# Nanobody variants against a regulator of ribonuclease activity B domain-containing protein

The target is a regulator of ribonuclease activity B domain-containing protein from the Bacteroidota/Chlorobiota group.

Target sequence: MDYNKRLLRELNARVLELININGNDYESKPIRFHFYSKDENQATNLSIELYEMGGKIKPVVKFEDRWSIVAEFNNIQIEKNDIDNFTDVMVSLAEEFDCSYDGWETEM

Starting nanobody, numbered sequentially along the chain: EVQLVESGGGQVETGGSLRLSCQASGSTSPIKFNAWFRQRPGKEREFVATIIESNGGKTYGSSVKGRFTISRDNAKSTVYLQMNSLKPEDTAVYYCYARYSGGSSWGQGTQVTVSS

Structure prediction before any mutation:
Amino acid sequence: MDYNKRLLRELNARVLELININGNDYESKPIRFHFYSKDENQATNLSIELYEMGGKIKPVVKFEDRWSIVAEFNNIQIEKNDIDNFTDVMVSLAEEFDCSYDGWETEM
Amino acid sequence: EVQLVESGGGQVETGGSLRLSCQASGSTSPIKFNAWFRQRPGKEREFVATIIESNGGKTYGSSVKGRFTISRDNAKSTVYLQMNSLKPEDTAVYYCYARYSGGSSWGQGTQVTVSS
Repeated sequence: MDYNKRLLRELNARVLELININGNDYESKPIRFHFYSKDENQATNLSIELYEMGGKIKPVVKFEDRWSIVAEFNNIQIEKNDIDNFTDVMVSLAEEFDCSYDGWETEM
Repeated sequence: EVQLVESGGGQVETGGSLRLSCQASGSTSPIKFNAWFRQRPGKEREFVATIIESNGGKTYGSSVKGRFTISRDNAKSTVYLQMNSLKPEDTAVYYCYARYSGGSSWGQGTQVTVSS
């Protein structure tokens, strides 16, 4: 599954705007990256790789016709350039495991 | 299949600098991105830095941003981590990582020890 980098950049900018509206300093807050897959084995394999990269992995769960992966990172700088580059990394990982990247969120 | 070999670790005093190297060999698959991770004593492995092959984009862990610099020399198939203003908290085993089509590779790690 291919991601449109322009759309990814726009989504990142929108999330960052929402965070800035709330005035939060989220350097102390975790960032959660979301993925899905129609194949449980690939979802598990992606979750293992994300865990080895220092992510905290929530249980892989089935939601409707797909498996949901959520990986939490505590030390990513929440700034436009850093987020754009790290989400490119996340998309690249998703593609290698035949999974789909579904965005990121943090506490507001 | 990419094989990665780290070098440049060692012992240094607080405030000092070290440069880690990670040389890649054995692969014809294009690298998608390179990264450095570390594992501090008693802690889980954590992200340190990444560099994207296609555009040179870089990301750093919040605890090292401003002090560490990742770079790549494609002619030498080598990724570097320049570590400046080192602190005792930077004491860890540092691992290099490469993601390429069809797989990933980890180095065996190099120890960095920062004394008071």

All structures and outcomes here are computed, with each mutant judged on its predicted interface rather than in an experiment.

## CDR3 and the acidic residues facing it

The first mutant, G103T, performs about as well in silico as the starting design, which remains the current lead. Gly103 in the binder's CDR3 only grazes target Glu96, and threonine makes no consistent contact, so the added side chain appears to be merely tolerated.

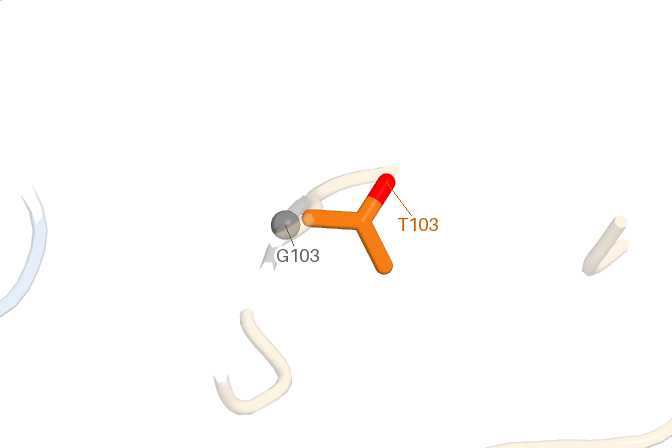
G103T, with the old residue gray and the new one orange; target residues, blue in these close-ups, are too distant to appear here. In every panel, a dashed line is a polar contact in that particular model; the discussion ignores those that don't recur across predictions.

Y97I is predicted to weaken binding sharply and is not kept. Binder Tyr97 forms a hydrogen bond with Glu49, on a target helix. Isoleucine is shorter and has no polar group to offer the carboxylate. The mutant cannot be placed confidently on the target, so loss of this bond is a plausible cause rather than a demonstrated one.

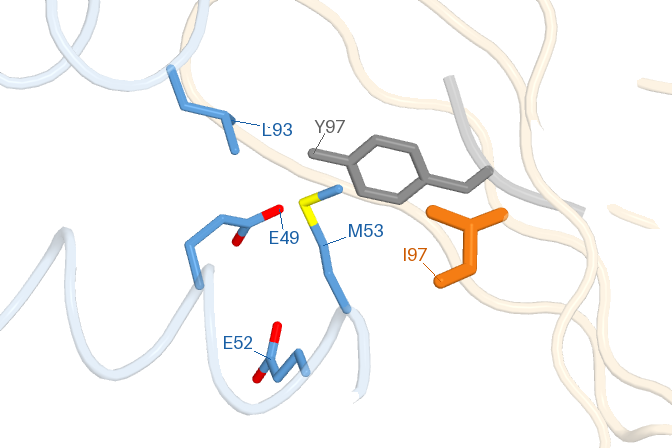
Y97I beside target Glu49, Glu52, Met53 and Leu93.

Y97Q also underperforms the current lead by a wide margin in silico. Glutamine can donate a hydrogen bond, yet again no reliable complex emerges. Polarity alone seems insufficient: the tyrosine ring may supply the reach and rigidity needed to hold a donor against target Glu49.

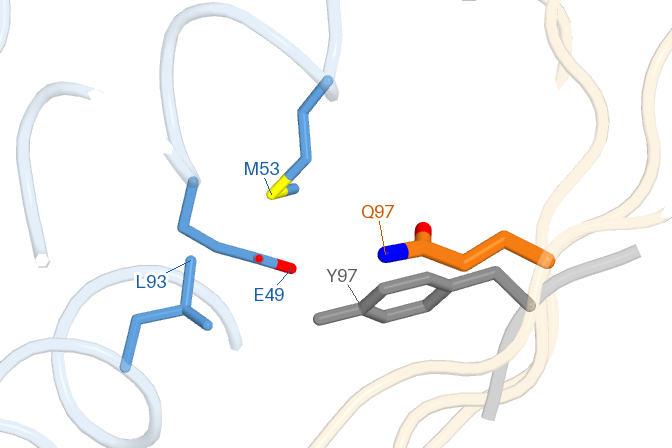
Y97Q beside target Glu49, Met53 and Leu93.

## CDR2 and the helix around target Asn85

I52L is predicted to strengthen binding, and this mutant becomes the current lead. Ile52 in CDR2 rests against target Asn85 and Asp88. Leucine keeps both contacts and also reaches Val89, while binder Thr59 gains a hydrogen bond to the backbone of target Phe86. The two side chains are isomers, so the benefit probably comes from shape, with leucine's more distant branch point fitting the helix surface better.

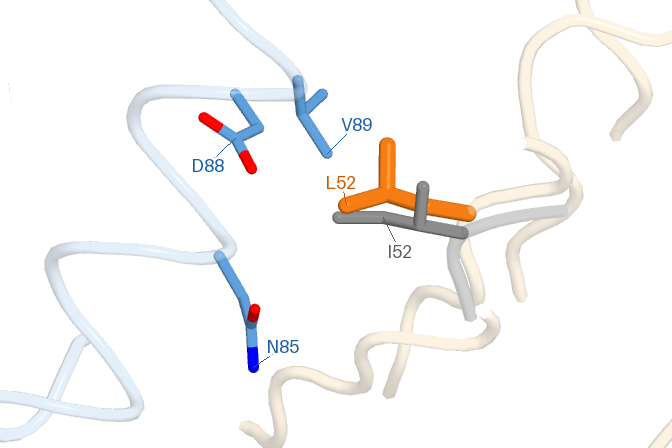
I52L with target Asn85, Asp88 and Val89.

T59W is far inferior by the score and is discarded. Binder Thr59 lies against target Asp82 and Phe86, in addition to its new backbone hydrogen bond. The tryptophan mutant has no dependable docked structure. Its fused rings may be hard to accommodate where the compact threonine sits, although there are no modelled contacts to confirm this.

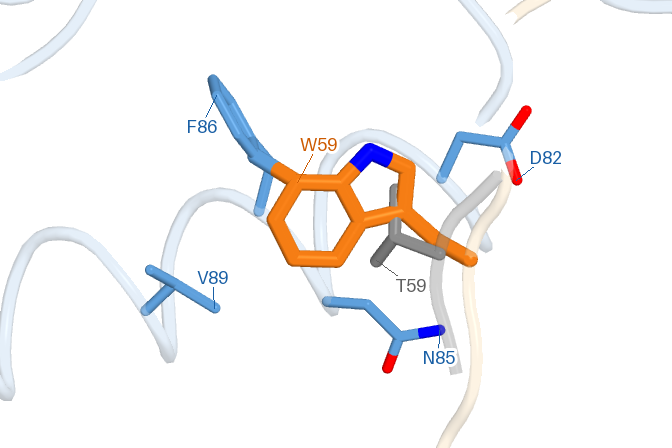
T59W near target Asp82, Asn85, Phe86 and Val89.

## The Glu49 patch and the CDR2 contact surface

S104Y is expected to hurt binding considerably, leaving the current lead in place. Ser104 in CDR3 hydrogen-bonds to target Glu49, whereas tyrosine hardly meets it. Binder Arg45 also loses its bond to the backbone of target Glu52, and binder Arg99 loses contact with target Leu93. A new hydrogen bond from binder Ser54 to target Lys5 does not compensate. The rigid ring seems poorly suited to presenting a donor to Glu49 from this position.

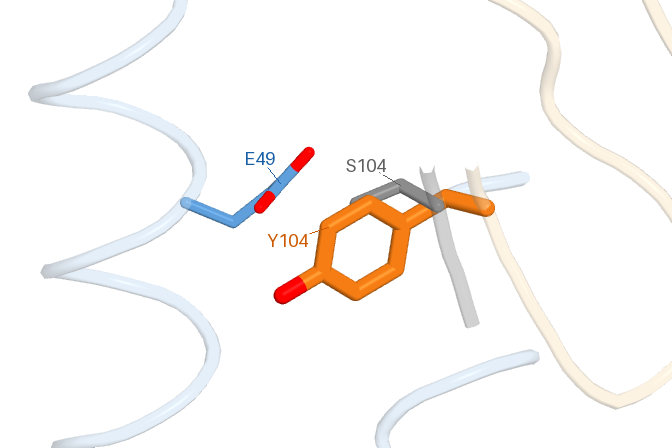
S104Y with target Glu49.

Combining T50E, L52I, Y97H and S104R is predicted to diminish binding greatly, and none of these changes is adopted from this mutant. Its placement on the target is uncertain. T50E puts a charge where threonine touches hydrophobic target Val89, L52I undoes the earlier gain, and Y97H replaces a tyrosine already shown to be sensitive. S104R alters another partner of target Glu49. The blame cannot be divided among them.

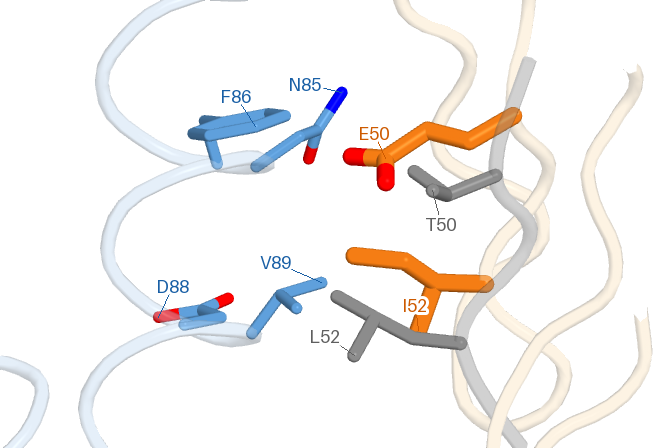
L52I and T50E near target Asn85, Phe86, Asp88 and Val89.

The mutant carrying E53A, N55D, K58T and S104R outperforms the current lead in silico and replaces it. Where binder Ser104 made a hydrogen bond, arginine lies along target Glu49 and forms salt bridges with both Glu49 and Glu52. A long, flexible cation is a natural match for this acidic pair.

In CDR2, Asp55 gains a salt bridge to target Lys5 but sits close to the like charge of target Asp88. Thr58 keeps the backbone hydrogen bond that lysine made to target Asn85, and neither residue at binder position 53 makes a lasting contact. Binder Arg99 loses its contact with target Leu93. All four changes carry forward, with no single one shown to be responsible.

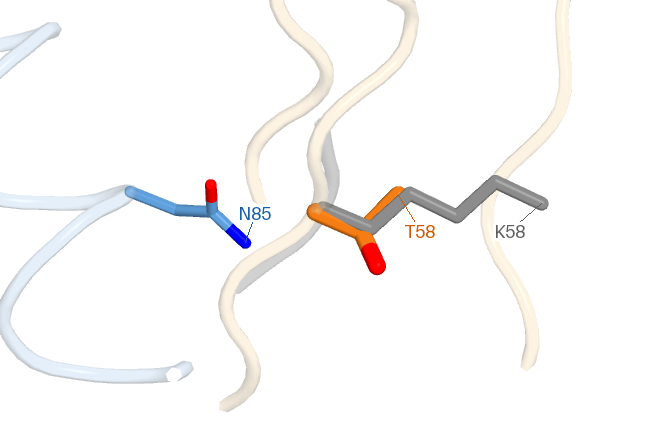
K58T with target Asn85.

## The helix face from target Ser92 to Glu96

R99L is predicted to boost binding, making this mutant the current lead. Arg99 in CDR3 had a salt bridge to target Glu49. Leucine gives that up and nestles against target Ser92, Leu93 and Glu96. Nonpolar packing on this helix appears to be worth more than the ion pair, perhaps because binder Tyr97 and Arg104 already serve Glu49.

Other contacts shift as well. Binder Lys32 gains contact with target Ser92, Arg45 forms a salt bridge with target Glu52 as Arg104 loses its own, and Ser54 hydrogen-bonds to target Lys5. Binder Phe33 no longer touches target Met53 or Leu93.

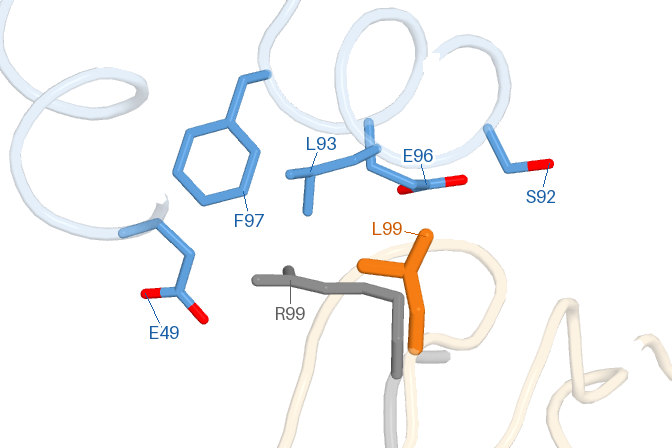
R99L among target Glu49, Ser92, Leu93, Glu96 and Phe97.

## Contacts across the CDRs and framework

Together, K32R, T58E, T59Y and G102Y leave predicted binding about level, so the current lead stands. Binder Arg32 keeps the salt bridge to target Glu95 but not the one to Glu96, and Tyr102 loses glycine's backbone hydrogen bond to Glu96. Binder Glu58 preserves the backbone bond to target Asn85.

Binder Tyr59 still lies against target Asp82 and Phe86, but hydrogen-bonds to the backbone of Gln77 instead of theirs. Framework Phe47 trades target Asn75 and Ile76 for Met53, Phe73 and Met90, and framework Arg45 loses its salt bridge. Gains and losses may cancel. Position 59 can evidently hold a single ring in this setting, so the tryptophan result is no general ban on aromatics.

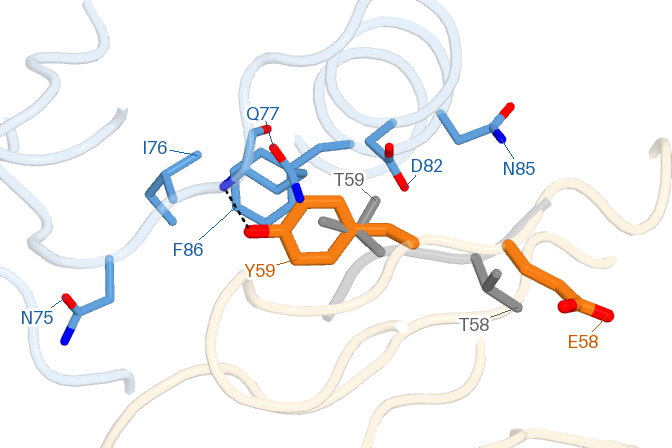
T59Y and T58E near target Asn75, Ile76, Gln77, Asp82, Asn85 and Phe86.

A mutant with A53E, D55N, T58K and S101K is on a par with the current lead by the score and is not retained. Three of these changes restore starting residues. Binder Glu53 makes no stable contact, Asn55 removes the like-charge pairing with target Asp88 and just brushes target Arg9, and Lys58 keeps the backbone bond to target Asn85. Binder Lys101, like serine, scarcely reaches target Glu96. This points to S104R as the likely source of the earlier four-change gain, although it is never tested alone.

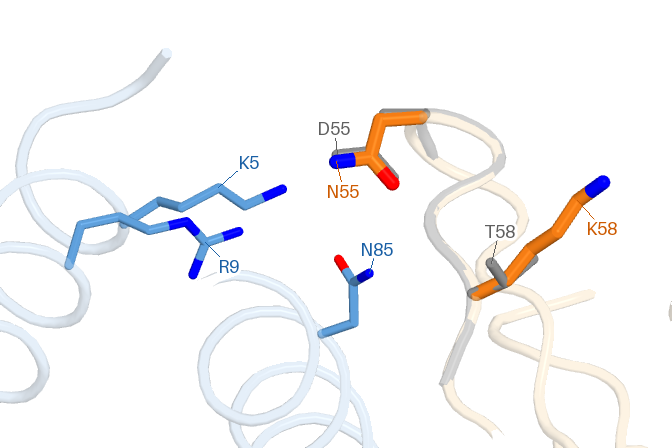
T58K and D55N with target Lys5, Arg9 and Asn85.

The set K32L, F33L, T59P and S101G underperforms badly in silico and is dropped. In CDR1, Leu32 cannot form lysine's salt bridges to target Glu95 and Glu96, while Leu33 keeps target Val89 but loses Ser92. Binder Pro59, with neither a hydroxyl nor a backbone NH, loses the hydrogen bonds to the target backbone at Asp82 and Phe86. Gly101 remains peripheral.

Binder Thr58 and Trp106 also lose their bonds to target Asn85 and Glu49, respectively, and binder Phe47 leaves target Ile76. One added bond from binder Ser62 to target Asn75 does not make up the difference. The penalty may reflect this broad loss of polar contacts.

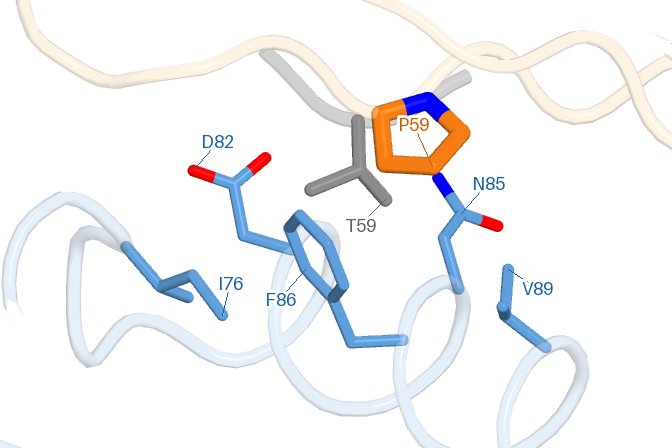
T59P near target Ile76, Asp82, Asn85, Phe86 and Val89.

Introducing L52K, G57R, Y97R and Y100R is predicted to weaken binding severely, so the current lead is unchanged. No trustworthy complex is obtained. Binder Gly57 and Tyr100 had only marginal contacts, but the other two changes replace the leucine on target Val89 and the tyrosine on target Glu49. Although the target surface is acidic, added positive charge does not appear to substitute for that fit.

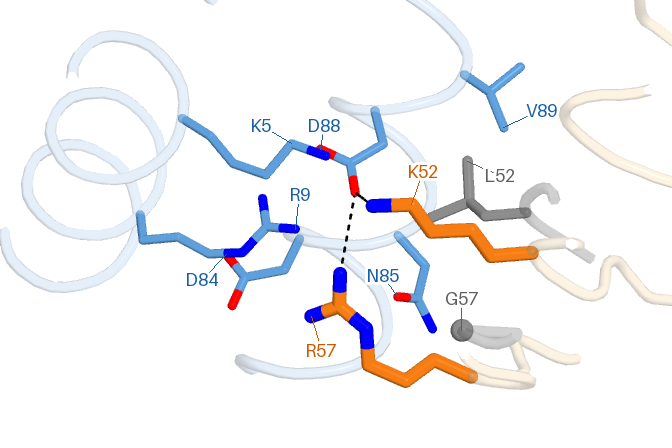
L52K and G57R near target Lys5, Arg9, Asp84, Asn85, Asp88 and Val89.

## CDR1, CDR3 and their neighbors along the helix

K32R alone makes no appreciable difference to predicted binding, and lysine stays. Arginine reproduces its packing on target Ser92 and Glu96 and its salt bridges to Glu95 and Glu96. The bond from binder Ser54 to target Lys5 disappears without evident cost. Either long, positive side chain seems to serve at this CDR1 position.

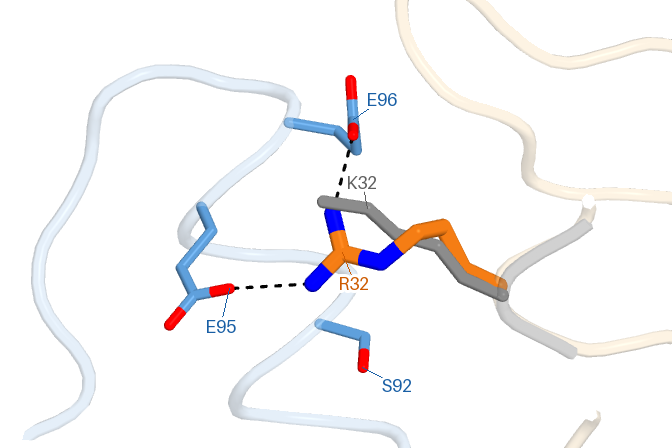
K32R with target Ser92, Glu95 and Glu96.

With G57F, T58S, L99I and Y100T, the mutant is markedly inferior by the score and is set aside. Its bound arrangement is too uncertain to interpret. Binder Leu99 had packed on target Ser92, Leu93 and Glu96, and beta-branched isoleucine might fit there less well. Replacing Gly57 with phenylalanine could also strain CDR2. Neither idea can be separated from the changes at binder positions 58 and 100.

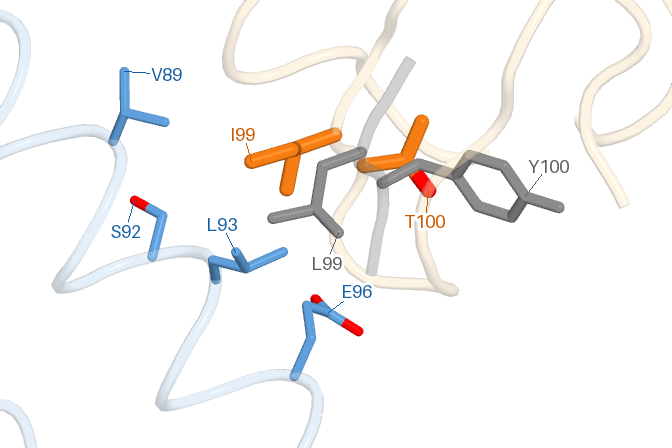
L99I and Y100T near target Val89, Ser92, Leu93 and Glu96.

Y100F is expected neither to help nor to hurt, and it is not carried forward. Both rings at this CDR3 position only skim target Glu96. The hydroxyl of binder Tyr100 therefore seems dispensable, consistent with its place at the edge of the interface.

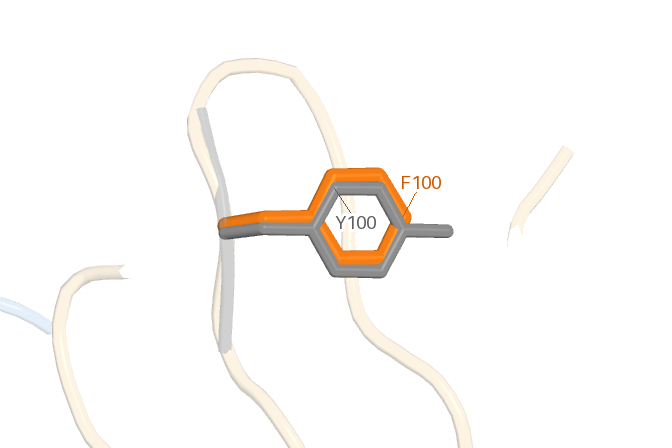
Y100F, with no target residue near enough to be drawn.

The combination of F33Y, L52T, T58Y and Y97N is predicted to diminish binding drastically and is rejected. The mutant lacks a credible docked position. It adds a hydroxyl to binder Phe33 and shortens Leu52 to a polar residue, although both had touched target Val89. It also enlarges binder residue 58 and removes Tyr97 from target Glu49. Losing that tyrosine might be enough, but this mutant does not isolate it.

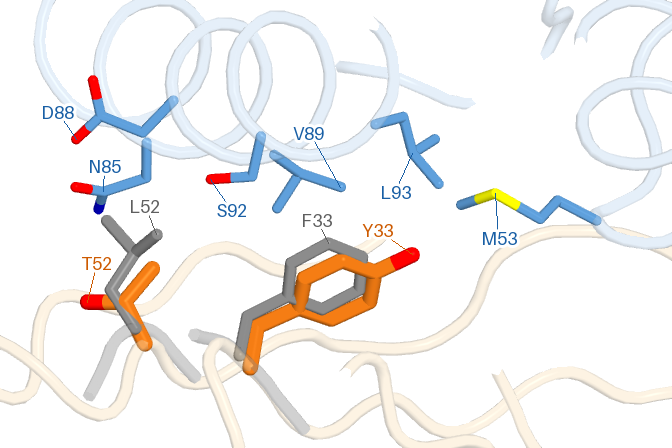
F33Y and L52T near target Met53, Asn85, Asp88, Val89, Ser92 and Leu93.

T59L, Y100D, S101H and R104Q together underperform the current lead in silico, and it is retained. Binder Leu59 touches target Ile76, Asp82 and Phe86 but loses threonine's hydrogen bonds. Binder Gln104 still lies against target Glu49, without the salt bridge or the contact with target Phe97. Binder Asp100 and His101 remain marginal to target Glu96.

Elsewhere, binder Phe33 regains target Leu93, but Lys32 loses its salt bridge to target Glu96, Phe47 leaves target Phe86, and Leu52 leaves target Val89. The lost polar contacts at binder positions 59 and 104 are plausible contributors.

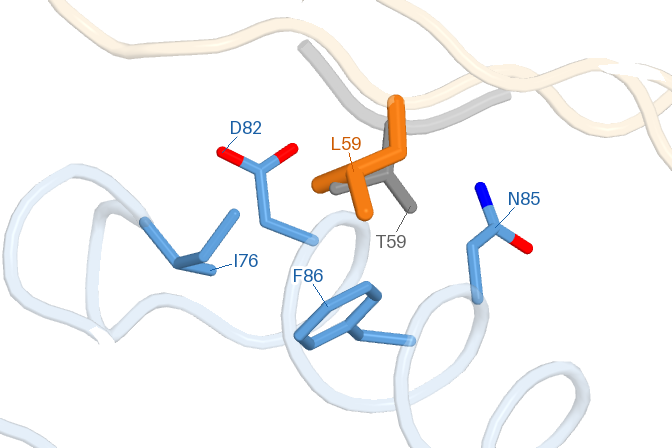
T59L with target Ile76, Asp82, Asn85 and Phe86.

## The assembled interface

The best design overall carries I52L, E53A, N55D, K58T, R99L and S104R. It far outperforms the starting nanobody in silico, and its interface is modelled with confidence.

Final sequence: EVQLVESGGGQVETGGSLRLSCQASGSTSPIKFNAWFRQRPGKEREFVATILASDGGTTYGSSVKGRFTISRDNAKSTVYLQMNSLKPEDTAVYYCYALYSGGRSWGQGTQVTVSS

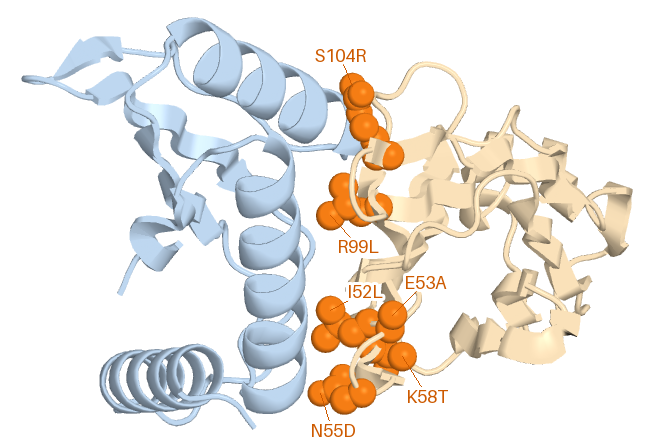
The final complex, with the target pale blue, the binder pale orange and the side chains that differ from the start as orange spheres.

At target Glu49, the predictions favor a cluster of well-placed donors: binder Tyr97, Arg104 and Trp106. Every mutant lacking Tyr97 loses a confident complex. Position 104 appears to suit a flexible cation, accepts serine and does poorly with tyrosine.

Along the helix from target Asn85 to Glu96, they favor close nonpolar packing. Leucines at binder positions 52 and 99 are the two individually demonstrated predicted gains, and Phe33 and Thr50 also cover target Val89. Lysine or arginine at binder position 32 meets target Glu95 and Glu96. Binder Thr59 combines compact packing with hydrogen bonds to the target backbone, while position 58 bonds through its own backbone and accepts several side chains.

The framework also contributes, though it is never varied. Binder Phe37, Arg45 and Trp106 engage target Glu52 and Met53, while Phe47, Ser62 and Lys65 hold the loop from target Asn75 to Glu79 and the adjacent Asp82 and Phe86.

The predictions argue against replacing Tyr97, placing tryptophan at 59 or tyrosine at 104, and adding charge at the expense of hydrophobic fit. They show little to gain from the changes tried at the peripheral binder positions 53, 100, 101 and 103.